Design review of a nanobody against a SnoaL-like domain protein

The target is a SnoaL-like domain-containing protein from the Bacteroidota/Chlorobiota group.

Target sequence: MNLPKVVADLVEAQNRFDSVAYANCFSETALVFDEGKTHHGRKEIEHWIADSNERYKATMKPVGFEEKETESLLKAETSGNFEGSPIVLTYHLEIVDELIQSLKITG

Starting nanobody, numbered sequentially rather than by an antibody scheme: EVQLVESGGGLVQPGGSLTLSCAASGFTFGIELMAWYRQAPGKKRELVAYITDDGKTDYMKSVKGRFTISRDNAKNSVYLQMNSLRAEDTAVYYCAAVEDGEDDLYWGQGTLVTVSS

Co-folded model of the target and the binder:
């Protein structure tokens, strides 16, 4: 599967539970929308994913990638410490200048 | 129906100033975050600045110190004061907002800013 570098780096960081590497995939002003909350900027995103990693230890297996006009869609089978694992989630990414400007995850 | 209406765009000389305004209506809940994006011809839309409902702000690097975002929560309005404008600031500027408990941005139609002699 051919993933943009930053997307591949994001998946790798998630699979190692490396919250710093994960956050560094985002621009300094990036927005992450998750469960009705918005995490803004690298520091909040790092804290968000670090907490998520502690709770769920989720890993991602990419199963599809599609570039659209205004966003990229990554579909990944996500496994972890939660009911209903594994599940295919859709990651809606805006990528600007090889960094992620926004991320939304939907099921 | 959720609506975001921008105003204040126009033609300005390099070094000049403009204030953009955006009024939001039709939201059922509060507005967690309001933002300005811009899109120059042939480029992807990029985040310029955001402001949260409790007043936290941040800016893209190229506009820090020149642009100021502010918000009037009573009017559900966001403003962008643009000073020391440069030719590279030429773009269509879009207002955007996130409603409390929602995971999507709502978008305005855009207002054109042209910085030219």
């Amino acid at each position: 599967m051919n993933l943009p570098k930053v997307v591949a780096d994001l998946v790798e960081a998630q699979n190692r539970f490396d919250s710093v590497a994960y956050a560094n995939c985002f621009s300094e002003t990036a927005l992450v929308f998750d469960e009705g909350k918005t995490h803004h900027g690298r520091k909040e995103i790092e804290h968000w994913i670090a907490d998520s990693n502690e709770r769920y230890k989720a890993t991602m297996k990419p199963v599809g990638f599609e570039e659209k006009e205004t966003e990229s869609l990554l579909k990944a089978e996500t496994s972890g410490n939660f009911e209903g694992s594994p599940i295919v989630l859709t990651y809606h990414l805006e990528i600007v200048d090889e960094l992620i400007q926004s991320l939304k995850i939907t099921g | 129906e959720v609506q975001l209406v921008e105003s204040g765009g126009g033609l300005v000389q390099p070094g000049g100033s403009l204030t953009l305004s955006c009024a939001a209506s039709g939201f059922t809940f509060g507005i967690e975050l309001m933002a300005w994006y811009r899109q120059a011809p042939g480029k992807k839309r990029e985040l310029v600045a955001y402001i949260t409902d409790d007043g936290k702000t941040d800016y893209m690097k190229s506009v820090k110190g020149r642009f100021t975002i502010s918000r009037d929560n009573a009017k559900n309005s966001v403003y962008l004061q643009m000073n020391s404008l440069r030719a590279e600031d030429t773009a269509v500027y879009y207002c955007a907002a996130v409603e409390d408990g929602e995971d999507d941005l709502y978008w305005g139609q855009g207002t054109l800013v042209t910085v030219s002699s």

All structures and binding effects here are computed rather than measured, and they may be mistaken.

The first step, Asp103Lys in the binder's CDR3, gives a large predicted loss against the starting design. Asp103 lies against target Phe33 and Lys104 and hydrogen bonds to the backbone of target Gly36. With lysine, the binder cannot be placed reliably on the target. The likely difficulty is a positive charge beside target Lys104, where a negative one used to be.

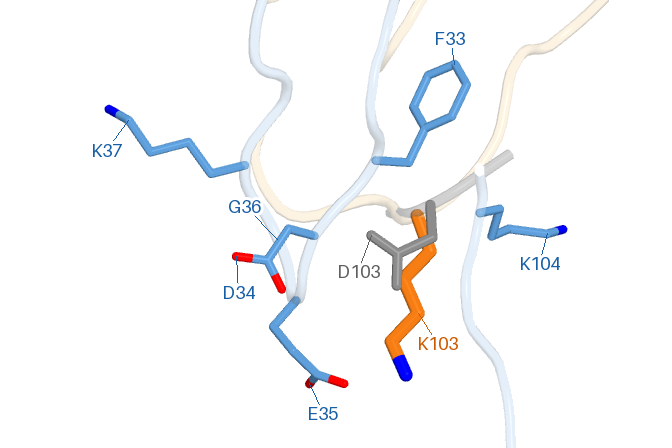
Asp103Lys is shown with the old side chain in gray, the new one in orange, and target residues, including Phe33, Gly36 and Lys104, in blue. Each close-up shows one of several predicted models, with close polar atoms joined by dashes; the text goes by what most predictions agree on, which may be fewer bonds.

Leu33Gln, in CDR1, ranks far lower than the starting design. The leucine makes a hydrophobic contact with target Leu31, and the glutamine variant has no convincing binding mode. A polar amide probably gives up its water there and gets little in return.

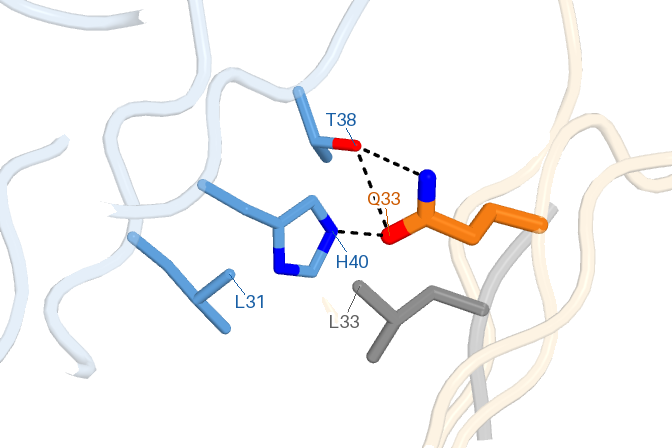
Leu33Gln is shown with target Leu31, Thr38 and His40.

Phe29Gly, also in CDR1, outperforms the starting design in silico and becomes the current lead. Neither residue touches the target consistently, but contacts appear elsewhere: binder Glu32 meets target Lys37, binder Asp103 meets target Asp34, and binder Gly101 forms a backbone-to-backbone hydrogen bond with target Gly36. Removing the bulky ring may let the loops settle differently.

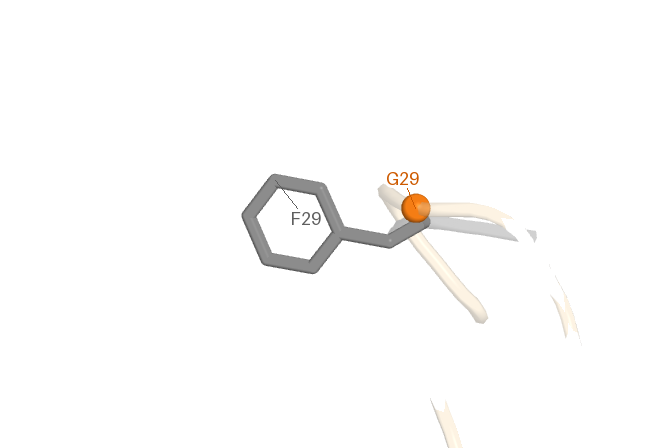
Phe29Gly is shown with no target residue near enough to draw.

Tyr50Phe, in CDR2, brings a predicted loss. Both rings rest against target Thr29, Leu31 and His40, but phenylalanine lacks the hydroxyl and loses the hydrogen bond to His40. The new contacts with target Lys37 and Asp34 also disappear. In this setting the hydroxyl seems useful, and the current lead keeps it.

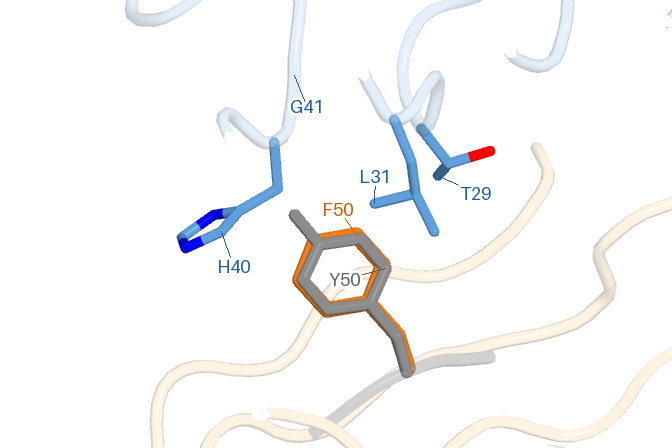
Tyr50Phe is shown with target Thr29, Leu31, His40 and Gly41.

The next step combines Gly30Pro in CDR1, Tyr50Phe in CDR2 and Val98Leu in CDR3. It gives a large predicted gain, and all three are carried forward. Position 30 has no lasting target contact before or after, though proline may stiffen the loop. Leu98 keeps valine's contact with target Phe33 and, being longer, also reaches Thr38. The ring at 50 stays on target Thr29 and His40 while trading Leu31 for Gly41.

Other residues shift too. Binder Glu32 leaves target Lys37 and Thr38 to hydrogen bond with His40, binder Leu33 also meets that histidine, and binder Lys44 touches target Val96. No single substitution can take the credit, but since Tyr50Phe alone is a predicted loss, the other two either outweigh it or change what the position needs.

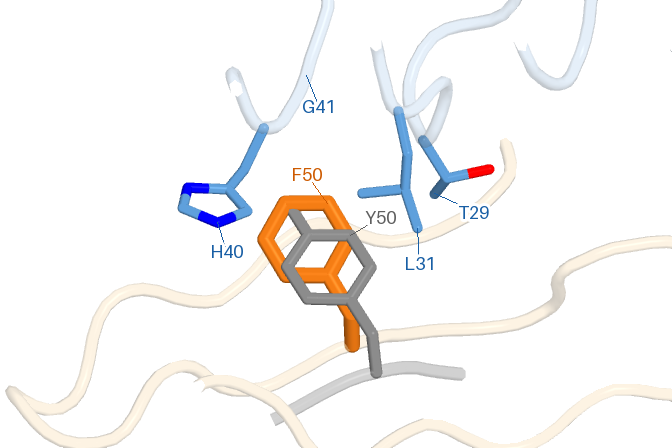
Tyr50Phe, one of this step's three substitutions, is shown with target Thr29, Leu31, His40 and Gly41.

Phe50Tyr, restoring only the tyrosine, underperforms the current lead in silico by a wide margin. The ring returns from target Gly41 to Leu31 without regaining its hydrogen bond to His40. Backbone hydrogen bonds from binder Leu47 to target Thr29 and from binder Asp103 to target Lys104 are lost, and a new salt bridge between binder Arg45 and target Glu94 does not compensate. With Pro30 and Leu98 present, the preference at 50 is reversed, perhaps because the hydroxyl no longer fits the rearranged interface.

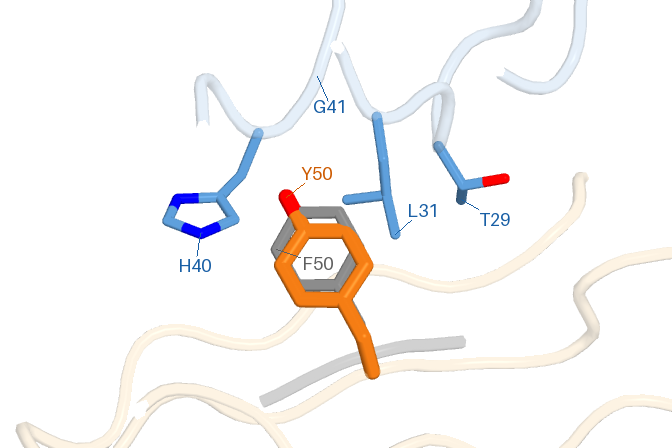
Phe50Tyr is shown with target Thr29, Leu31, His40 and Gly41.

Phe50Tyr with Asp58Asn in CDR2 and Asp103Val in CDR3 ranks far lower than the current lead. Tyr50 hydrogen bonds to the backbone of target His40 and Gly41, and Asn58 to that of target Glu28, which the aspartate only grazes. Val103 still touches target Lys104, but gives up the salt bridge and backbone hydrogen bond to it, along with the contact with target Phe33. The added hydrogen bonds apparently do not cover the cost, which could arise at more than one position.

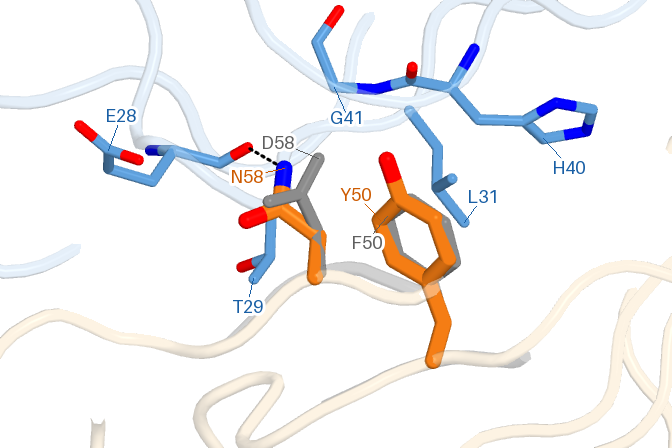
Phe50Tyr and Asp58Asn are shown with target Glu28, Thr29, Leu31, His40 and Gly41.

Glu32Gln in CDR1, together with Lys56His and Tyr59Gln in CDR2, produces a large predicted loss. In the current lead, Glu32 hydrogen bonds to target His40, Lys56 bonds to that residue's backbone and pairs with target Glu44, and Tyr59 brushes target Glu28 and Thr29. The variant yields no dependable complex. Disturbing two partners of the histidine may contribute, but the three effects cannot be separated.

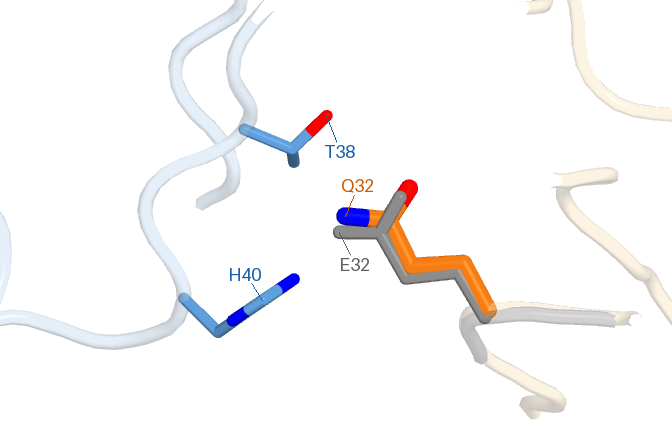
Glu32Gln is shown with target Thr38 and His40, with the variant laid onto the earlier design's pose.

Combining Phe50Tyr, Lys56Tyr and Asp103Leu leaves the design ranked far lower, with no reliable placement on the target. The substitutions remove the charges that pair with target Glu44 and, at position 103, with target Lys104. They also restore a hydroxyl that is unfavorable by itself in this lead, so several causes are plausible.

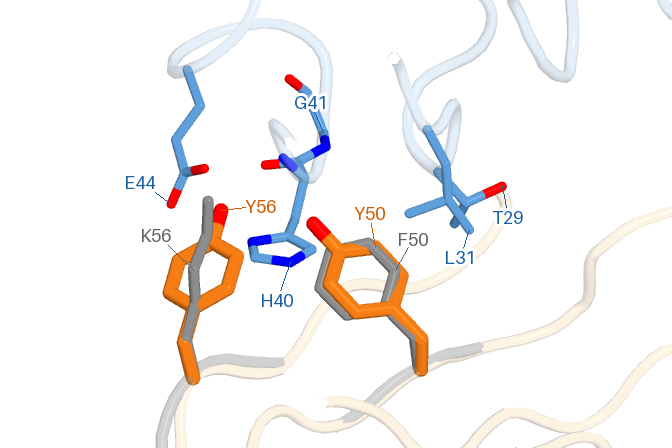
Phe50Tyr and Lys56Tyr are overlaid on the earlier design's pose, near target Thr29, His40 and Glu44.

Phe50Gly heavily underperforms in silico. Glycine removes the whole side chain that covers target Thr29, His40 and Gly41, and the binding geometry becomes uncertain. An empty space in the interface is the likely cause, possibly compounded by a looser backbone.

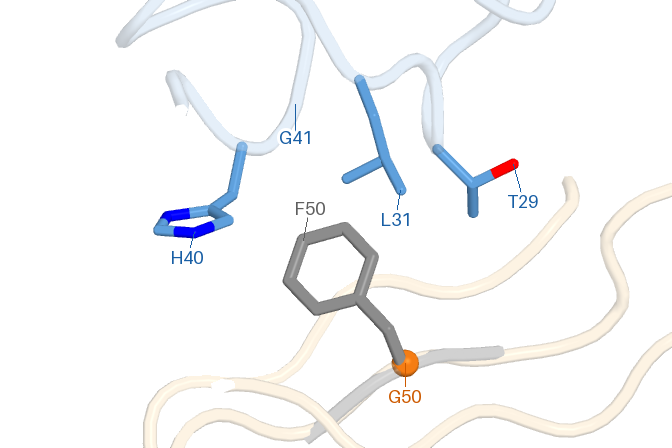
Phe50Gly is overlaid on the earlier design's pose, with target Thr29, Leu31, His40 and Gly41.

A step joining Glu32Gln, Phe50Leu and Lys56Ile is a large predicted loss. All three original residues contact target His40, and no trustworthy arrangement emerges without them. Losing two charges and an aromatic ring around one target residue may be too much at once, though the share of each is unknown.

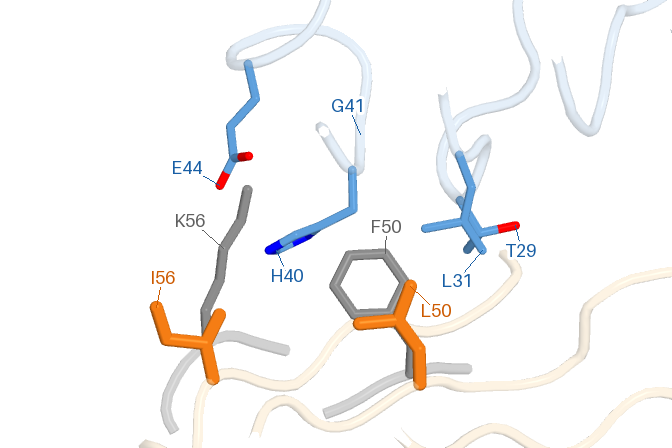
Phe50Leu and Lys56Ile are shown with target Thr29, Leu31, His40, Gly41 and Glu44.

Lys56Glu alone ranks far lower than the current lead. The lysine forms a salt bridge with target Glu44 and donates a hydrogen bond to the backbone of target His40. A glutamate side chain can do neither, and the variant has no well-defined position on the target. Repulsion from target Glu44 is a reasonable explanation.

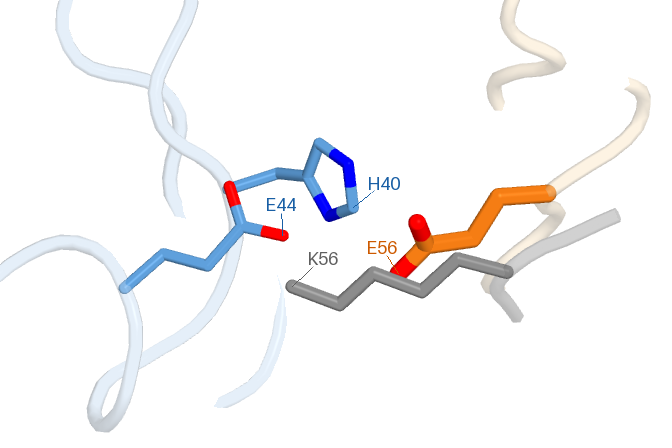
Lys56Glu is shown with target His40 and Glu44.

Lys56Asn in CDR2 with Asp100Lys in CDR3 gives a predicted gain, and this design becomes the current lead. Asn56 only skims target Glu44, giving up the lysine's salt bridge and hydrogen bond, while position 100 has no regular target contact with either residue. The contacts do not explain the gain, and neither substitution is tested alone. The salt bridge at 56 is evidently dispensable in this combination.

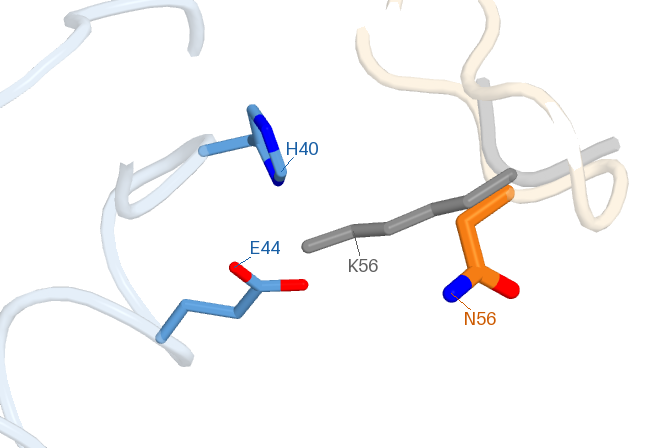
Lys56Asn is shown with target His40 and Glu44.

Phe50Leu underperforms the new lead in silico. Leucine retains target Thr29 and His40 but misses Gly41. Binder Glu32 and Leu33 both lose target His40, although binder Asp58 gains a hydrogen bond to it. A smaller hydrophobic side chain seems to fill the site in part, without supporting its neighbors as the flat ring does.

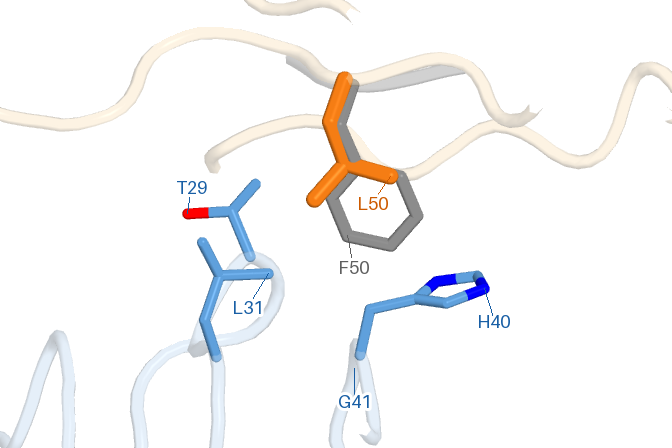
Phe50Leu is shown with target Thr29, Leu31, His40 and Gly41.

Phe50Tyr with Leu98Val, returning both to their starting residues, ranks lower. Val98 keeps target Phe33 but loses Thr38, and Tyr50 recovers its hydrogen bond to target His40. Binder Glu32 moves from that histidine back to target Lys37 and Thr38. The earlier arrangement thus reappears with Pro30 still present, suggesting that 50 and 98 are coupled: leucine against target Thr38 may steer Glu32 toward the histidine, leaving a tyrosine hydroxyl without that partner.

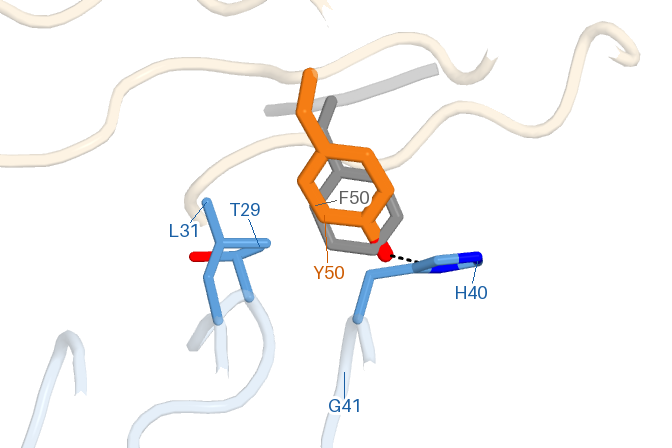
Phe50Tyr, one of this step's two substitutions, is shown with target Thr29, Leu31, His40 and Gly41.

Tyr59Phe, in CDR2, ranks about level with the current lead and is not carried forward. Either ring makes only glancing contact with target Glu28 and Thr29, so the hydroxyl appears to contribute little.

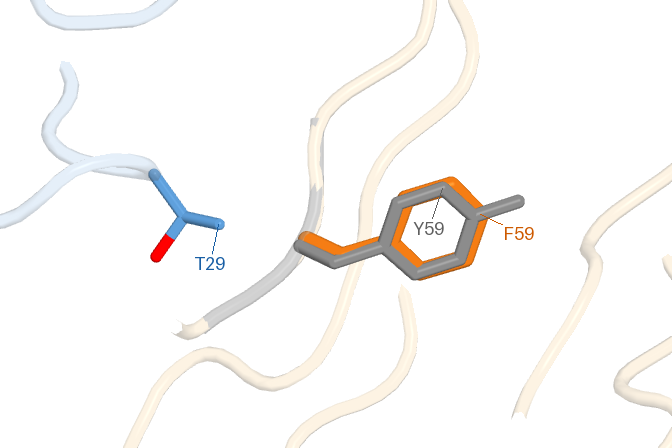
Tyr59Phe is shown with target Thr29.

Pairing Thr52Leu in CDR2 with Asp103Thr in CDR3 brings a large predicted loss. Leu52 lies against target His40, as the threonine does. Thr103 keeps the contact with target Phe33 and the backbone hydrogen bond to target Lys104, but no longer rests against that lysine or forms a salt bridge with it. The missing charge fits the other results at 103, although the bulkier residue at 52 may also matter.

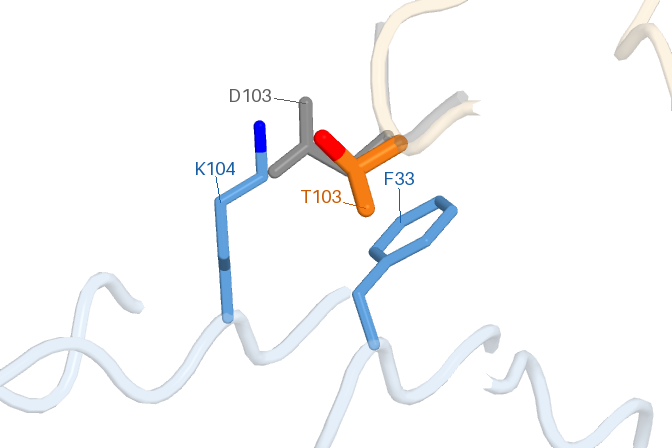
Asp103Thr is shown with target Phe33 and Lys104.

Phe50Thr with Thr52Asn, both in CDR2, strongly underperforms in silico. Thr50 scarcely reaches target Thr29 and Leu31, and Asn52 is only marginally in touch with target His40 and Glu44. Both positions therefore lose their close fit against the histidine, probably because these small polar side chains cannot cover the same surface.

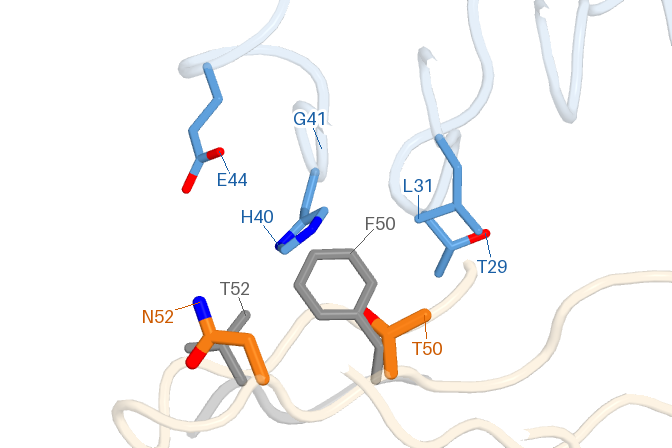
Phe50Thr and Thr52Asn are shown with target Thr29, Leu31, His40, Gly41 and Glu44.

Tyr59Thr ranks far lower than the current lead, and the complex cannot be modelled with confidence. The tyrosine's faint contacts with target Glu28 and Thr29 do not account for this. Since phenylalanine is tolerated, the ring may support the binder's own structure around CDR2.

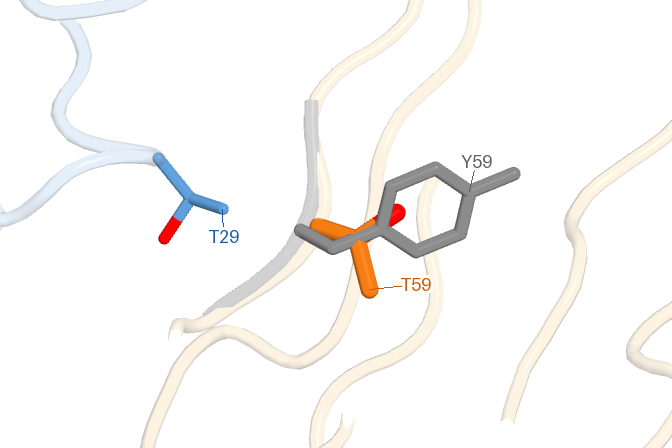
Tyr59Thr is overlaid on the earlier design's pose, beside target Thr29.

The best design overall carries Phe29Gly, Gly30Pro, Tyr50Phe, Lys56Asn, Val98Leu and Asp100Lys. It ranks far higher than the starting design, and its interface is predicted with confidence.

Final sequence: EVQLVESGGGLVQPGGSLTLSCAASGFTGPIELMAWYRQAPGKKRELVAFITDDGNTDYMKSVKGRFTISRDNAKNSVYLQMNSLRAEDTAVYYCAALEKGEDDLYWGQGTLVTVSS

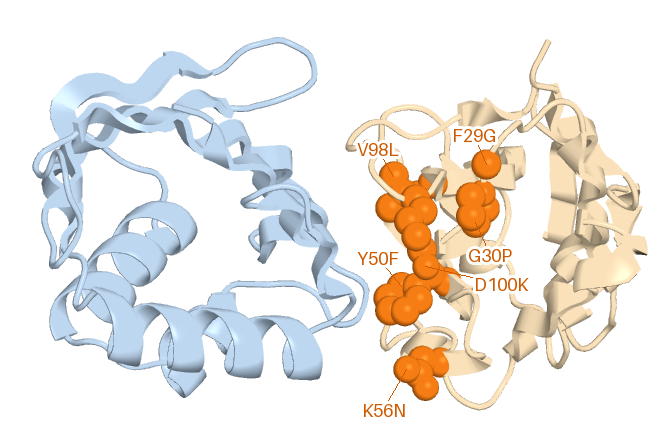
The whole final complex is shown with the target in pale blue, the binder in pale orange, and side chains that differ from the start as orange spheres.

The predictions favor a binder that surrounds target His40, with a hydrogen bond from Glu32 and close contact from Leu33, Phe50 and Thr52. Position 50 does best with an aromatic ring: phenylalanine when Pro30 and Leu98 are present, tyrosine in the earlier setting with Gly30 and Val98. The hydrophobic Leu98 spans target Phe33 and Thr38, and is best considered together with position 50.

A second anchor is acidic, with binder Asp103 and Asp104 both pairing with target Lys104. The framework adds binder Leu47 against target Thr29, Leu31 and Gln101, and hydrogen bonds from binder Lys44 and Arg45 to target Ile95 and Gln101, respectively. Those framework positions and Asp104 are never varied, so their preferences are untested. Away from the main contacts, the predictions favor glycine over phenylalanine at binder position 29 and an aromatic ring at 59.

The binder changes to avoid, on these predictions, are removing the negative charge at 103, placing glutamate at 56 or glutamine at 33, and replacing the ring at 50 or 59 with a smaller side chain. Neutral asparagine at 56 is acceptable, at least alongside Lys100, in a design that keeps its close fit around target His40 and its acidic pair at target Lys104.